User: The target is gamma-glutamylcyclotransferase from Mucilaginibacter, possibly just one domain of it. What site does the starting minibinder cover?

Target: MEITNRFLFVYGTLLQPGNEFADYLNKHCKFINKGKVNGRLYDIGEYPGAVINNAEALFIHGGIFMMDEPEVILNIIDDYEGIGEAYDHPQEYTRELVNILTVNGAENCWMYLYNLPVSTYRQIISGDYMLYLNNAAK

Starting binder: NPNLTPEEKRRRLSLLRRSHTMLEIGLIMSAEAIRESRNAGGALGDGEKRRRIAALEEKMERLVADYRARVAEILAQ

This is the structural model for those sequences.
């Protein structure tokens, strides 16, 4: 039985200060640990997309946060990402529970996964979107 | 001069949705701050709170209407 899990793995711009989602997340979420998962990260155009693959040698890097009100927070993020019956299909993102690796072991976390073809997008080899943005800004 | 590709429409709609959601959250947080205010300089009474909340609700209605219009414009391309 899947009960509302409190952990959220964030690999994209939601970590970036200076937007209202970051302000909201800082108020309602507690940073727990860095994490990673096997997969590839892509530049979709102004935001990233993650495709996980247990056989992949590369990692997607991010942070694990504990949500104080997971049902509320996930509904808001779902709307932000265009997930729900009101949005056209196929949806750009899906939300899944994913096993995330940390220095203290593994943790099951909610993660937003890219759900459309990626063949035309630039791969971010480092798997670290914040590093990628810092390099592009220079 | 062709129309937007489906991929371009999807990207524009995604960015618009994210921007709209951020604006909505801003209005919601503003309304919460007004409701929680007991004493904005000692002068903010229930009548003034109601007027300010009503103004924010009117802004929300315009924000939703503008969002819907912009979505329709993108889909028409």
């Amino acid at each position: 039985m899947e009960i509302t899990n409190r952990f959220l793995f964030v690999y994209g711009t939601l970590l970036q200060p200076g937007n209202e989602f970051a302000d909201y997340l800082n108020k309602h979420c507690k940073f727990i640990n860095k994490g990673k998962v096997n997969g590839r990260l892509y530049d979709i155009g102004e935001y990233p997309g993650a495709v996980i693959n247990n056989a992949e040698a590369l990692f997607i890097h991010g942070g694990i946060f504990m949500m104080d009100e997971p049902e509320v927070i996930l509904n808001i993020i779902d709307d932000y990402e265009g997930i729900g019956e009101a949005y056209d299909h196929p949806q750009e993102y899906t939300r899944e529970l994913v096993n995330i690796l940390t220095v203290n072991g593994a943790e099951n976390c909610w993660m937003y996964l890219y759900n459309l073809p990626v063949s035309t997008y630039r791969q971010i080899i480092s798997g670290d979107y914040m590093l990628y943005l810092n390099n592009a800004a220079k | 001069n062709p129309n937007l590709t489906p991929e371009e429409k999807r990207r524009r709609l995604s960015l618009l949705r994210r921007s709209h959601t951020m604006l909505e959250i801003g209005l919601i947080m503003s309304a919460e701050a007004i409701r929680e205010s007991r004493n904005a300089g000692g002068a903010l009474g229930d009548g003034e709170k109601r007027r300010r909340i009503a103004a924010l609700e009117e802004k929300m209605e315009r924000l939703v209407a503008d969002y819907r219009a912009r979505v329709a414009e993108i889909l028409a391309q």

Advisor: The binder's first helix lies across the target's aromatic F21, Y47 and Y80 and acidic E20, E46, E81 and E92. All structures and binding effects here are computed, not measured.

User: If we swap in R11I, does the binder hold on any differently?

Advisor: Yes, its predicted hold weakens. R11, on the first helix, hydrogen-bonds to the backbone of target I44. Isoleucine's side chain cannot do that, and the variant has no reliable placement on the target.

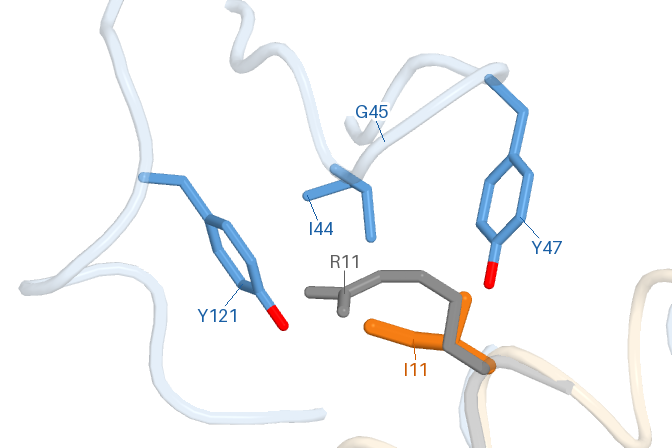
R11I overlaid on the earlier pose near target I44, G45 and Y47, with the old side chain gray, the new orange and target residues blue. In every panel, a dashed line is a polar contact in that particular model; the description keeps to bonds found in a majority of the models.

User: Would R17Y be worth keeping?

Advisor: No, predicted binding declines. Binder R17 hydrogen-bonds to the backbone of target Y80 and E81 and rests against G82 and Y87. The variant's placement is uncertain; a rigid ring probably cannot reproduce arginine's bonds.

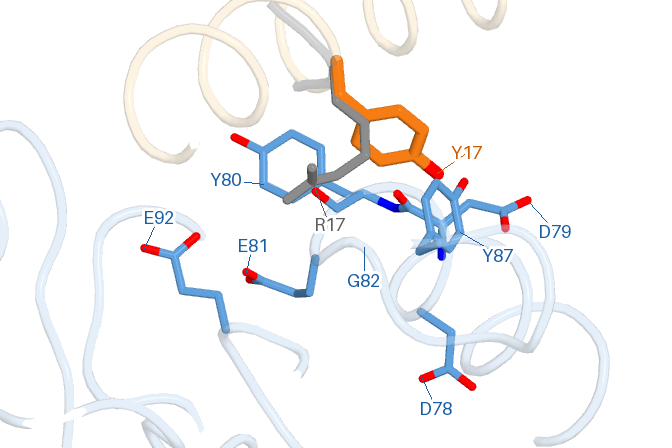
R17Y overlaid on the earlier pose near target Y80, E81 and Y87.

User: With E7L, is binding tightened or loosened?

Advisor: Greatly tightened, in the prediction, making this the running best. E7, early in the first helix, hydrogen-bonds to target Y121, whereas leucine has no steady contact. Elsewhere, binder R11 gains contact and a backbone hydrogen bond with target G45, binder M29 meets target K27, and binder R17 loses its bond to target E81. These shifts do not clearly explain so large a gain.

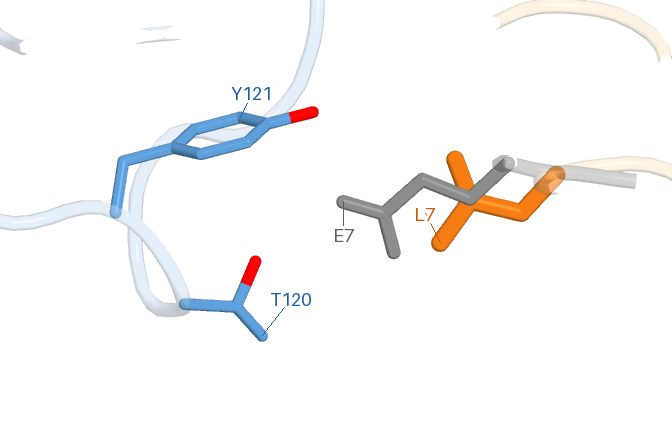
E7L beside target T120 and Y121.

User: Do R17W, R18P and E36I together alter the hold?

Advisor: Yes, the modelled hold is far weaker, with no dependable pose. The changes remove salt bridges from binder R17, R18 and E36 to target E92, E81 and K27, respectively. Proline may also distort the helix, but no single change can be blamed.

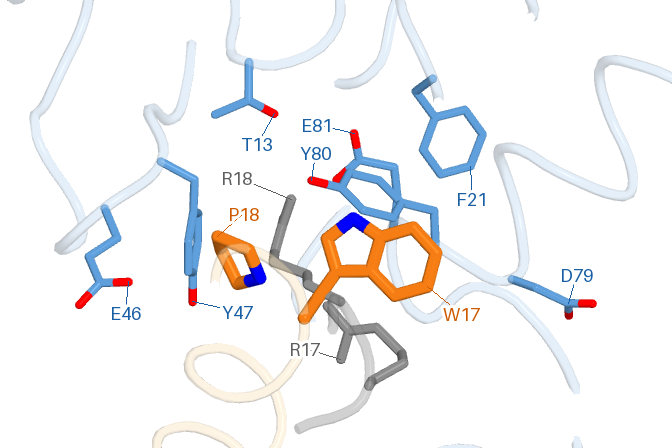
R17W and R18P overlaid on the earlier pose near target Y47, Y80 and E81.

User: Is R11V worth adopting?

Advisor: No, predicted binding falls sharply, and the pose is uncertain. Binder R11 lies against target G45 and hydrogen-bonds to its backbone. Like isoleucine, valine is branched near the backbone and nonpolar, which probably suits this target loop poorly.

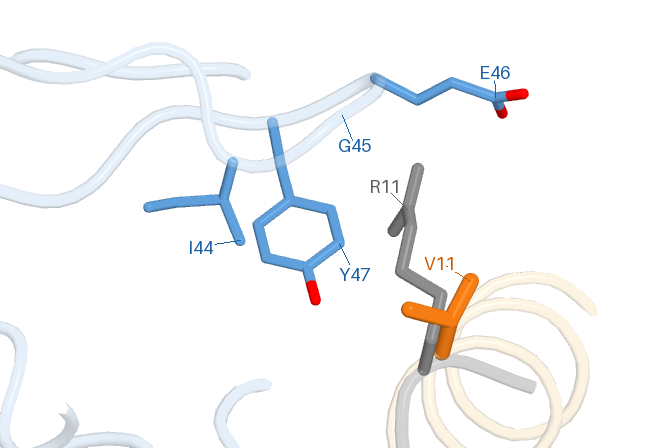
R11V overlaid on the earlier pose near target I44 and G45.

User: Do R17Y, T21A and I28V tighten or loosen binding?

Advisor: They loosen it greatly, by the prediction, leaving no trustworthy pose. Binder T21 sits against target F21 and Y80, while binder I28 only grazes target Y24 and I76. Shrinking them may add to the cost of losing R17's bonds.

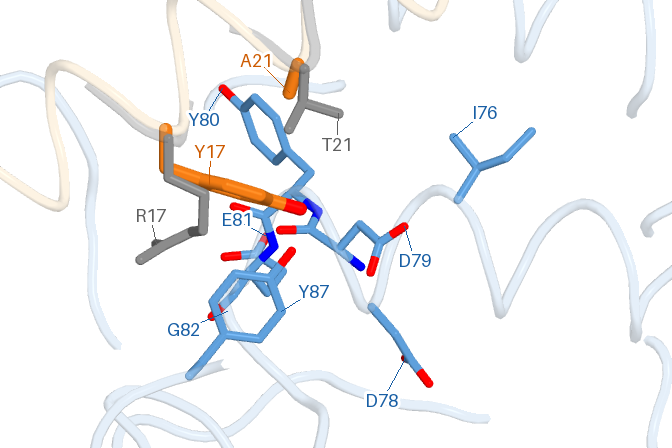
R17Y and T21A overlaid on the earlier pose near target D79, Y80 and Y87.

User: Does the binder hold differently with L15W, R18Y and T21M?

Advisor: Yes, it is expected to hold far worse. Binder L15 touches target E46 and Y47, and binder R18 lies against target Y47 and Y80 while pairing with E81. Losing that charge or crowding positions 15 and 21 could be responsible, though there is no reliable pose to check.

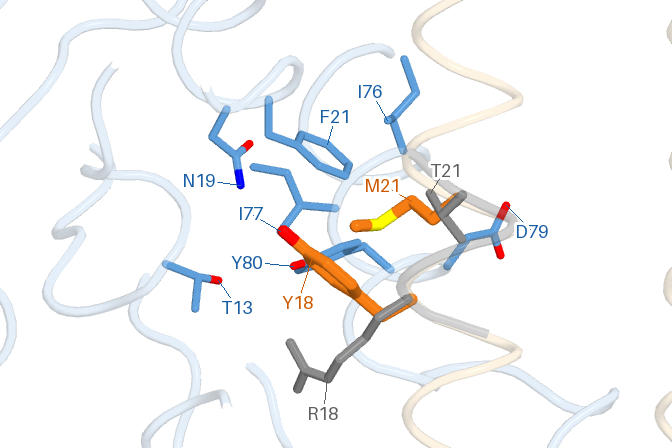
R18Y and T21M overlaid on the earlier pose near target F21 and Y80.

User: Would M29V be a change to keep?

Advisor: No, computed binding drops steeply, and the placement becomes doubtful. Binder M29 stretches across D23, Y24 and K27 on a target helix. Valine is probably too short to cover that surface and is less suited to helices.

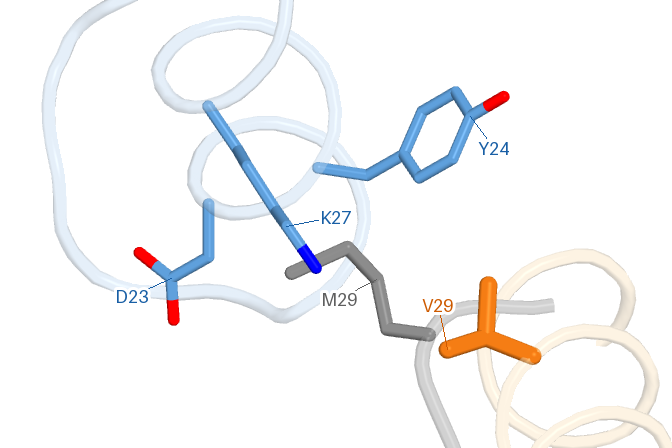
M29V beside target D23, Y24 and K27.

User: Is binding tighter or looser with L13R?

Advisor: Tighter, as modelled, so it joins E7L in the running best. Binder L13 only brushes target D88, while arginine forms a salt bridge with that loop residue, a likely source of the gain. Binder R10 also meets D88, and on the second helix K59 pairs with target E20 while L63 settles against it.

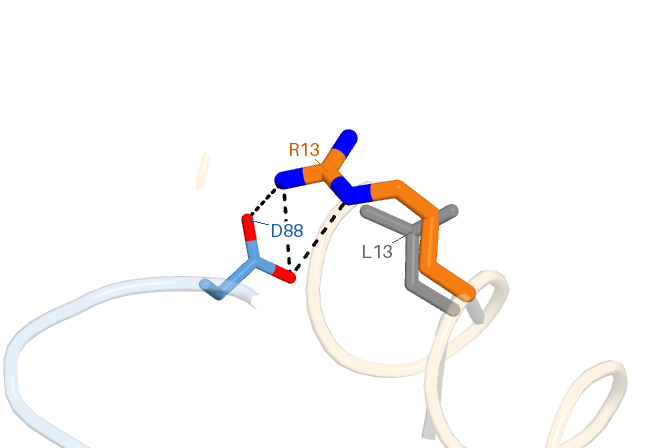
L13R beside target D88.

User: Does L63Y make a difference to the hold?

Advisor: Not really; the predicted hold is about the same, so L63 stays. Either side chain rests against target E20. Binder K59 loses its salt bridge to that residue, apparently at little net cost.

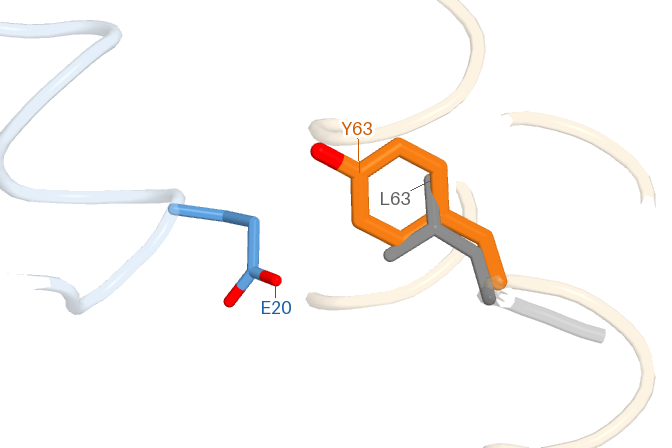
L63Y beside target E20.

User: Would R11K, R17E and R70E be worth adopting?

Advisor: No, predicted binding is far worse, with no convincing pose. Binder R17 and R70 pair with target E92 and E46, so glutamates probably turn attraction into repulsion. Lysine may not match R11's bonds to the backbone of target I44 and G45, but its own effect is unknown.

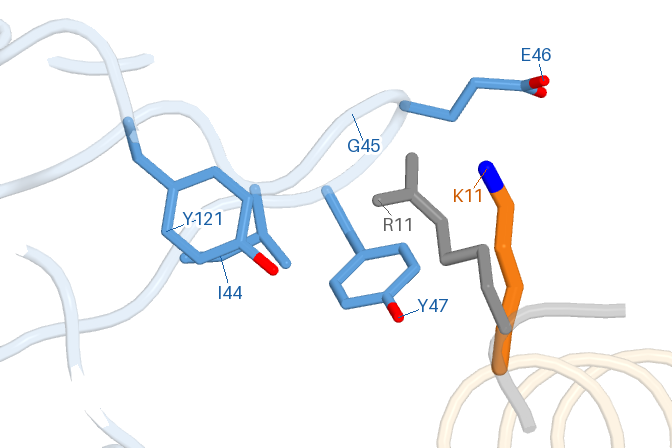
R11K overlaid on the earlier pose near target I44, G45 and E46.

User: With R11H, L44I and Q77R, does binding tighten or loosen?

Advisor: It tightens in the prediction, and all three enter the running best. Binder H11 keeps a backbone hydrogen bond to target G45 and adds contact with Y47. At the binder's tail, R77 forms a salt bridge with target E46, where glutamine has no steady partner. Binder position 44, in a loop, makes no lasting contact either way, and binder R18 loses a salt bridge to target E92. The credit cannot be divided.

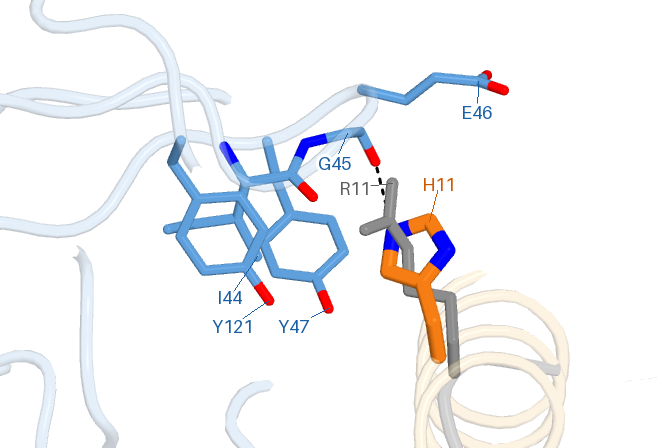
R11H beside target G45 and Y47.

User: If we swap in T21V, L63A and A69R, is the hold any different?

Advisor: Not appreciably, as computed, so the running best stands. Binder position 21 shifts from target F21 and Y80 to D79 and Y80. On the second helix, A63 and K59 lose touch with target E20, and position 69 stays uninvolved. Gains and losses may cancel, or all may be small.

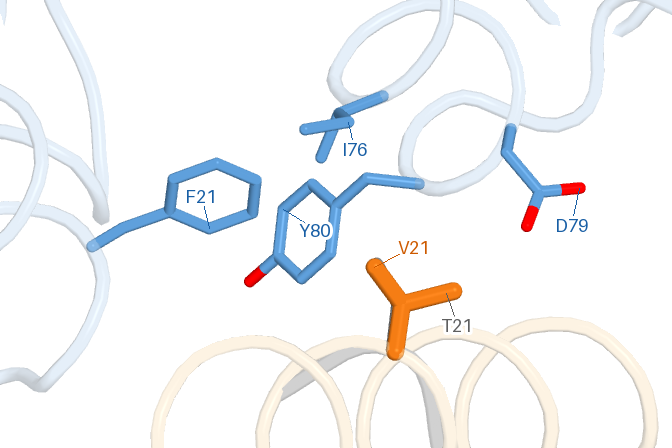
T21V among target F21, D79 and Y80.

User: Are N1S, T21V and I25V worth keeping?

Advisor: Yes, predicted binding improves, giving a new running best. Binder V21 keeps target F21 and Y80 and adds D79. Binder V25 retains target E20, F21 and Y24 but gives up I76, and position 1 has no steady contact before or after. Trading threonine's hydroxyl for a methyl may suit this aromatic patch, though no trial isolates it.

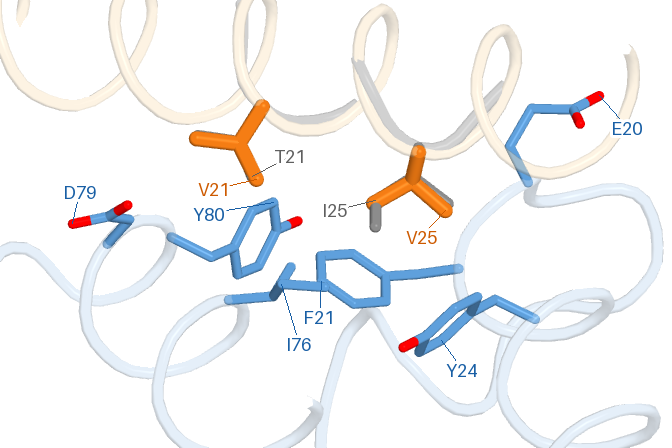
I25V and T21V among target F21, Y24 and Y80.

User: Do L15Q, G26E and A33E make binding tighter or looser?

Advisor: Much looser, by the prediction, despite new hydrogen bonds. Binder Q15 trades leucine's contact with target Y47 for a bond to E46. Binder E26 bonds to the backbone of target E20, which glycine only skims, and binder E33 loses alanine's faint contact with target K27. Binder H11 shifts from target G45 toward I44 and Y121. Lost nonpolar contact and extra negative charge may outweigh the new bonds.

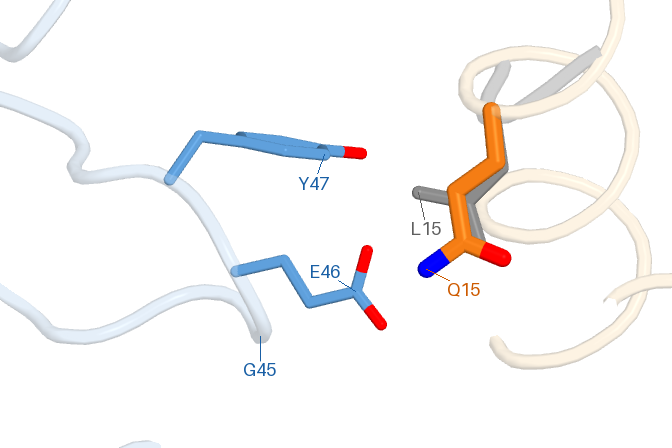
L15Q beside target E46 and Y47.

User: Does the hold change with R13L, E32R and E36N?

Advisor: Yes, it is predicted to be far weaker. Binder R13 pairs with target D88, and binder E32 and E36 with target K27, while E32 also hydrogen-bonds to target H28. None of the replacements makes steady contact, so the lost charge pairs are a plausible cause.

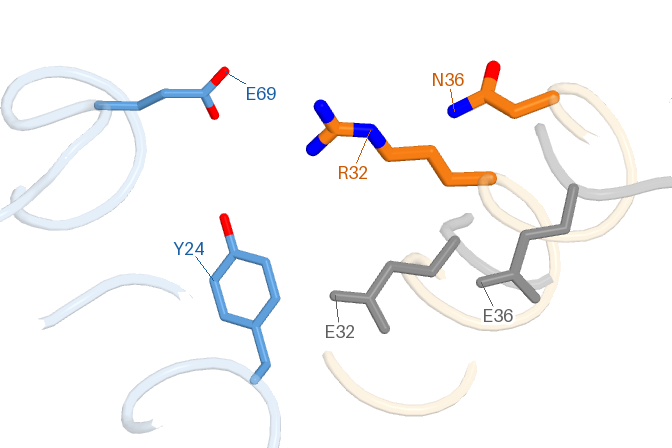
E32R and E36N, with the old binder overlaid on the new pose and target Y24 and E69 drawn.

User: Which design is best overall?

Advisor: The one carrying N1S, E7L, R11H, L13R, T21V, I25V, L44I and Q77R. It is predicted to bind far better than the start, with a confidently modelled interface.

Its sequence: SPNLTPLEKRHRRSLLRRSHVMLEVGLIMSAEAIRESRNAGGAIGDGEKRRRIAALEEKMERLVADYRARVAEILAR

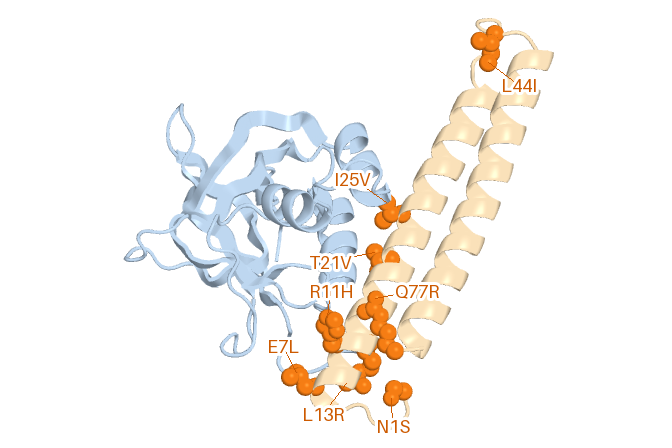
The whole final complex, with the target pale blue, the binder pale orange and side chains that differ from the start as orange spheres.

User: What does this target want from a binder?

Advisor: The predictions favor a helix with nonpolar side chains at L15, V21, M22 and V25, covering target Y47, Y80, F21 and Y24, plus a long one at M29. They favor hydrogen bonders at binder H11 and S14, facing the target loop from I44 to Y47, and leucine over glutamate at 7, for unclear reasons.

They also favor matched charges: binder R13, R17 and R18 with target D88, E92 and E81, binder R70 and R77 with target E46, and binder E32 and E36 with target K27. Of these, only positions 13 and 17 are supported by single changes.

They disfavor isoleucine or valine at 11, tyrosine at 17 and valine at 29. Less certainly, from grouped changes, they argue against proline in the main helix, breaking those charge pairs and placing acids beside the target's acids.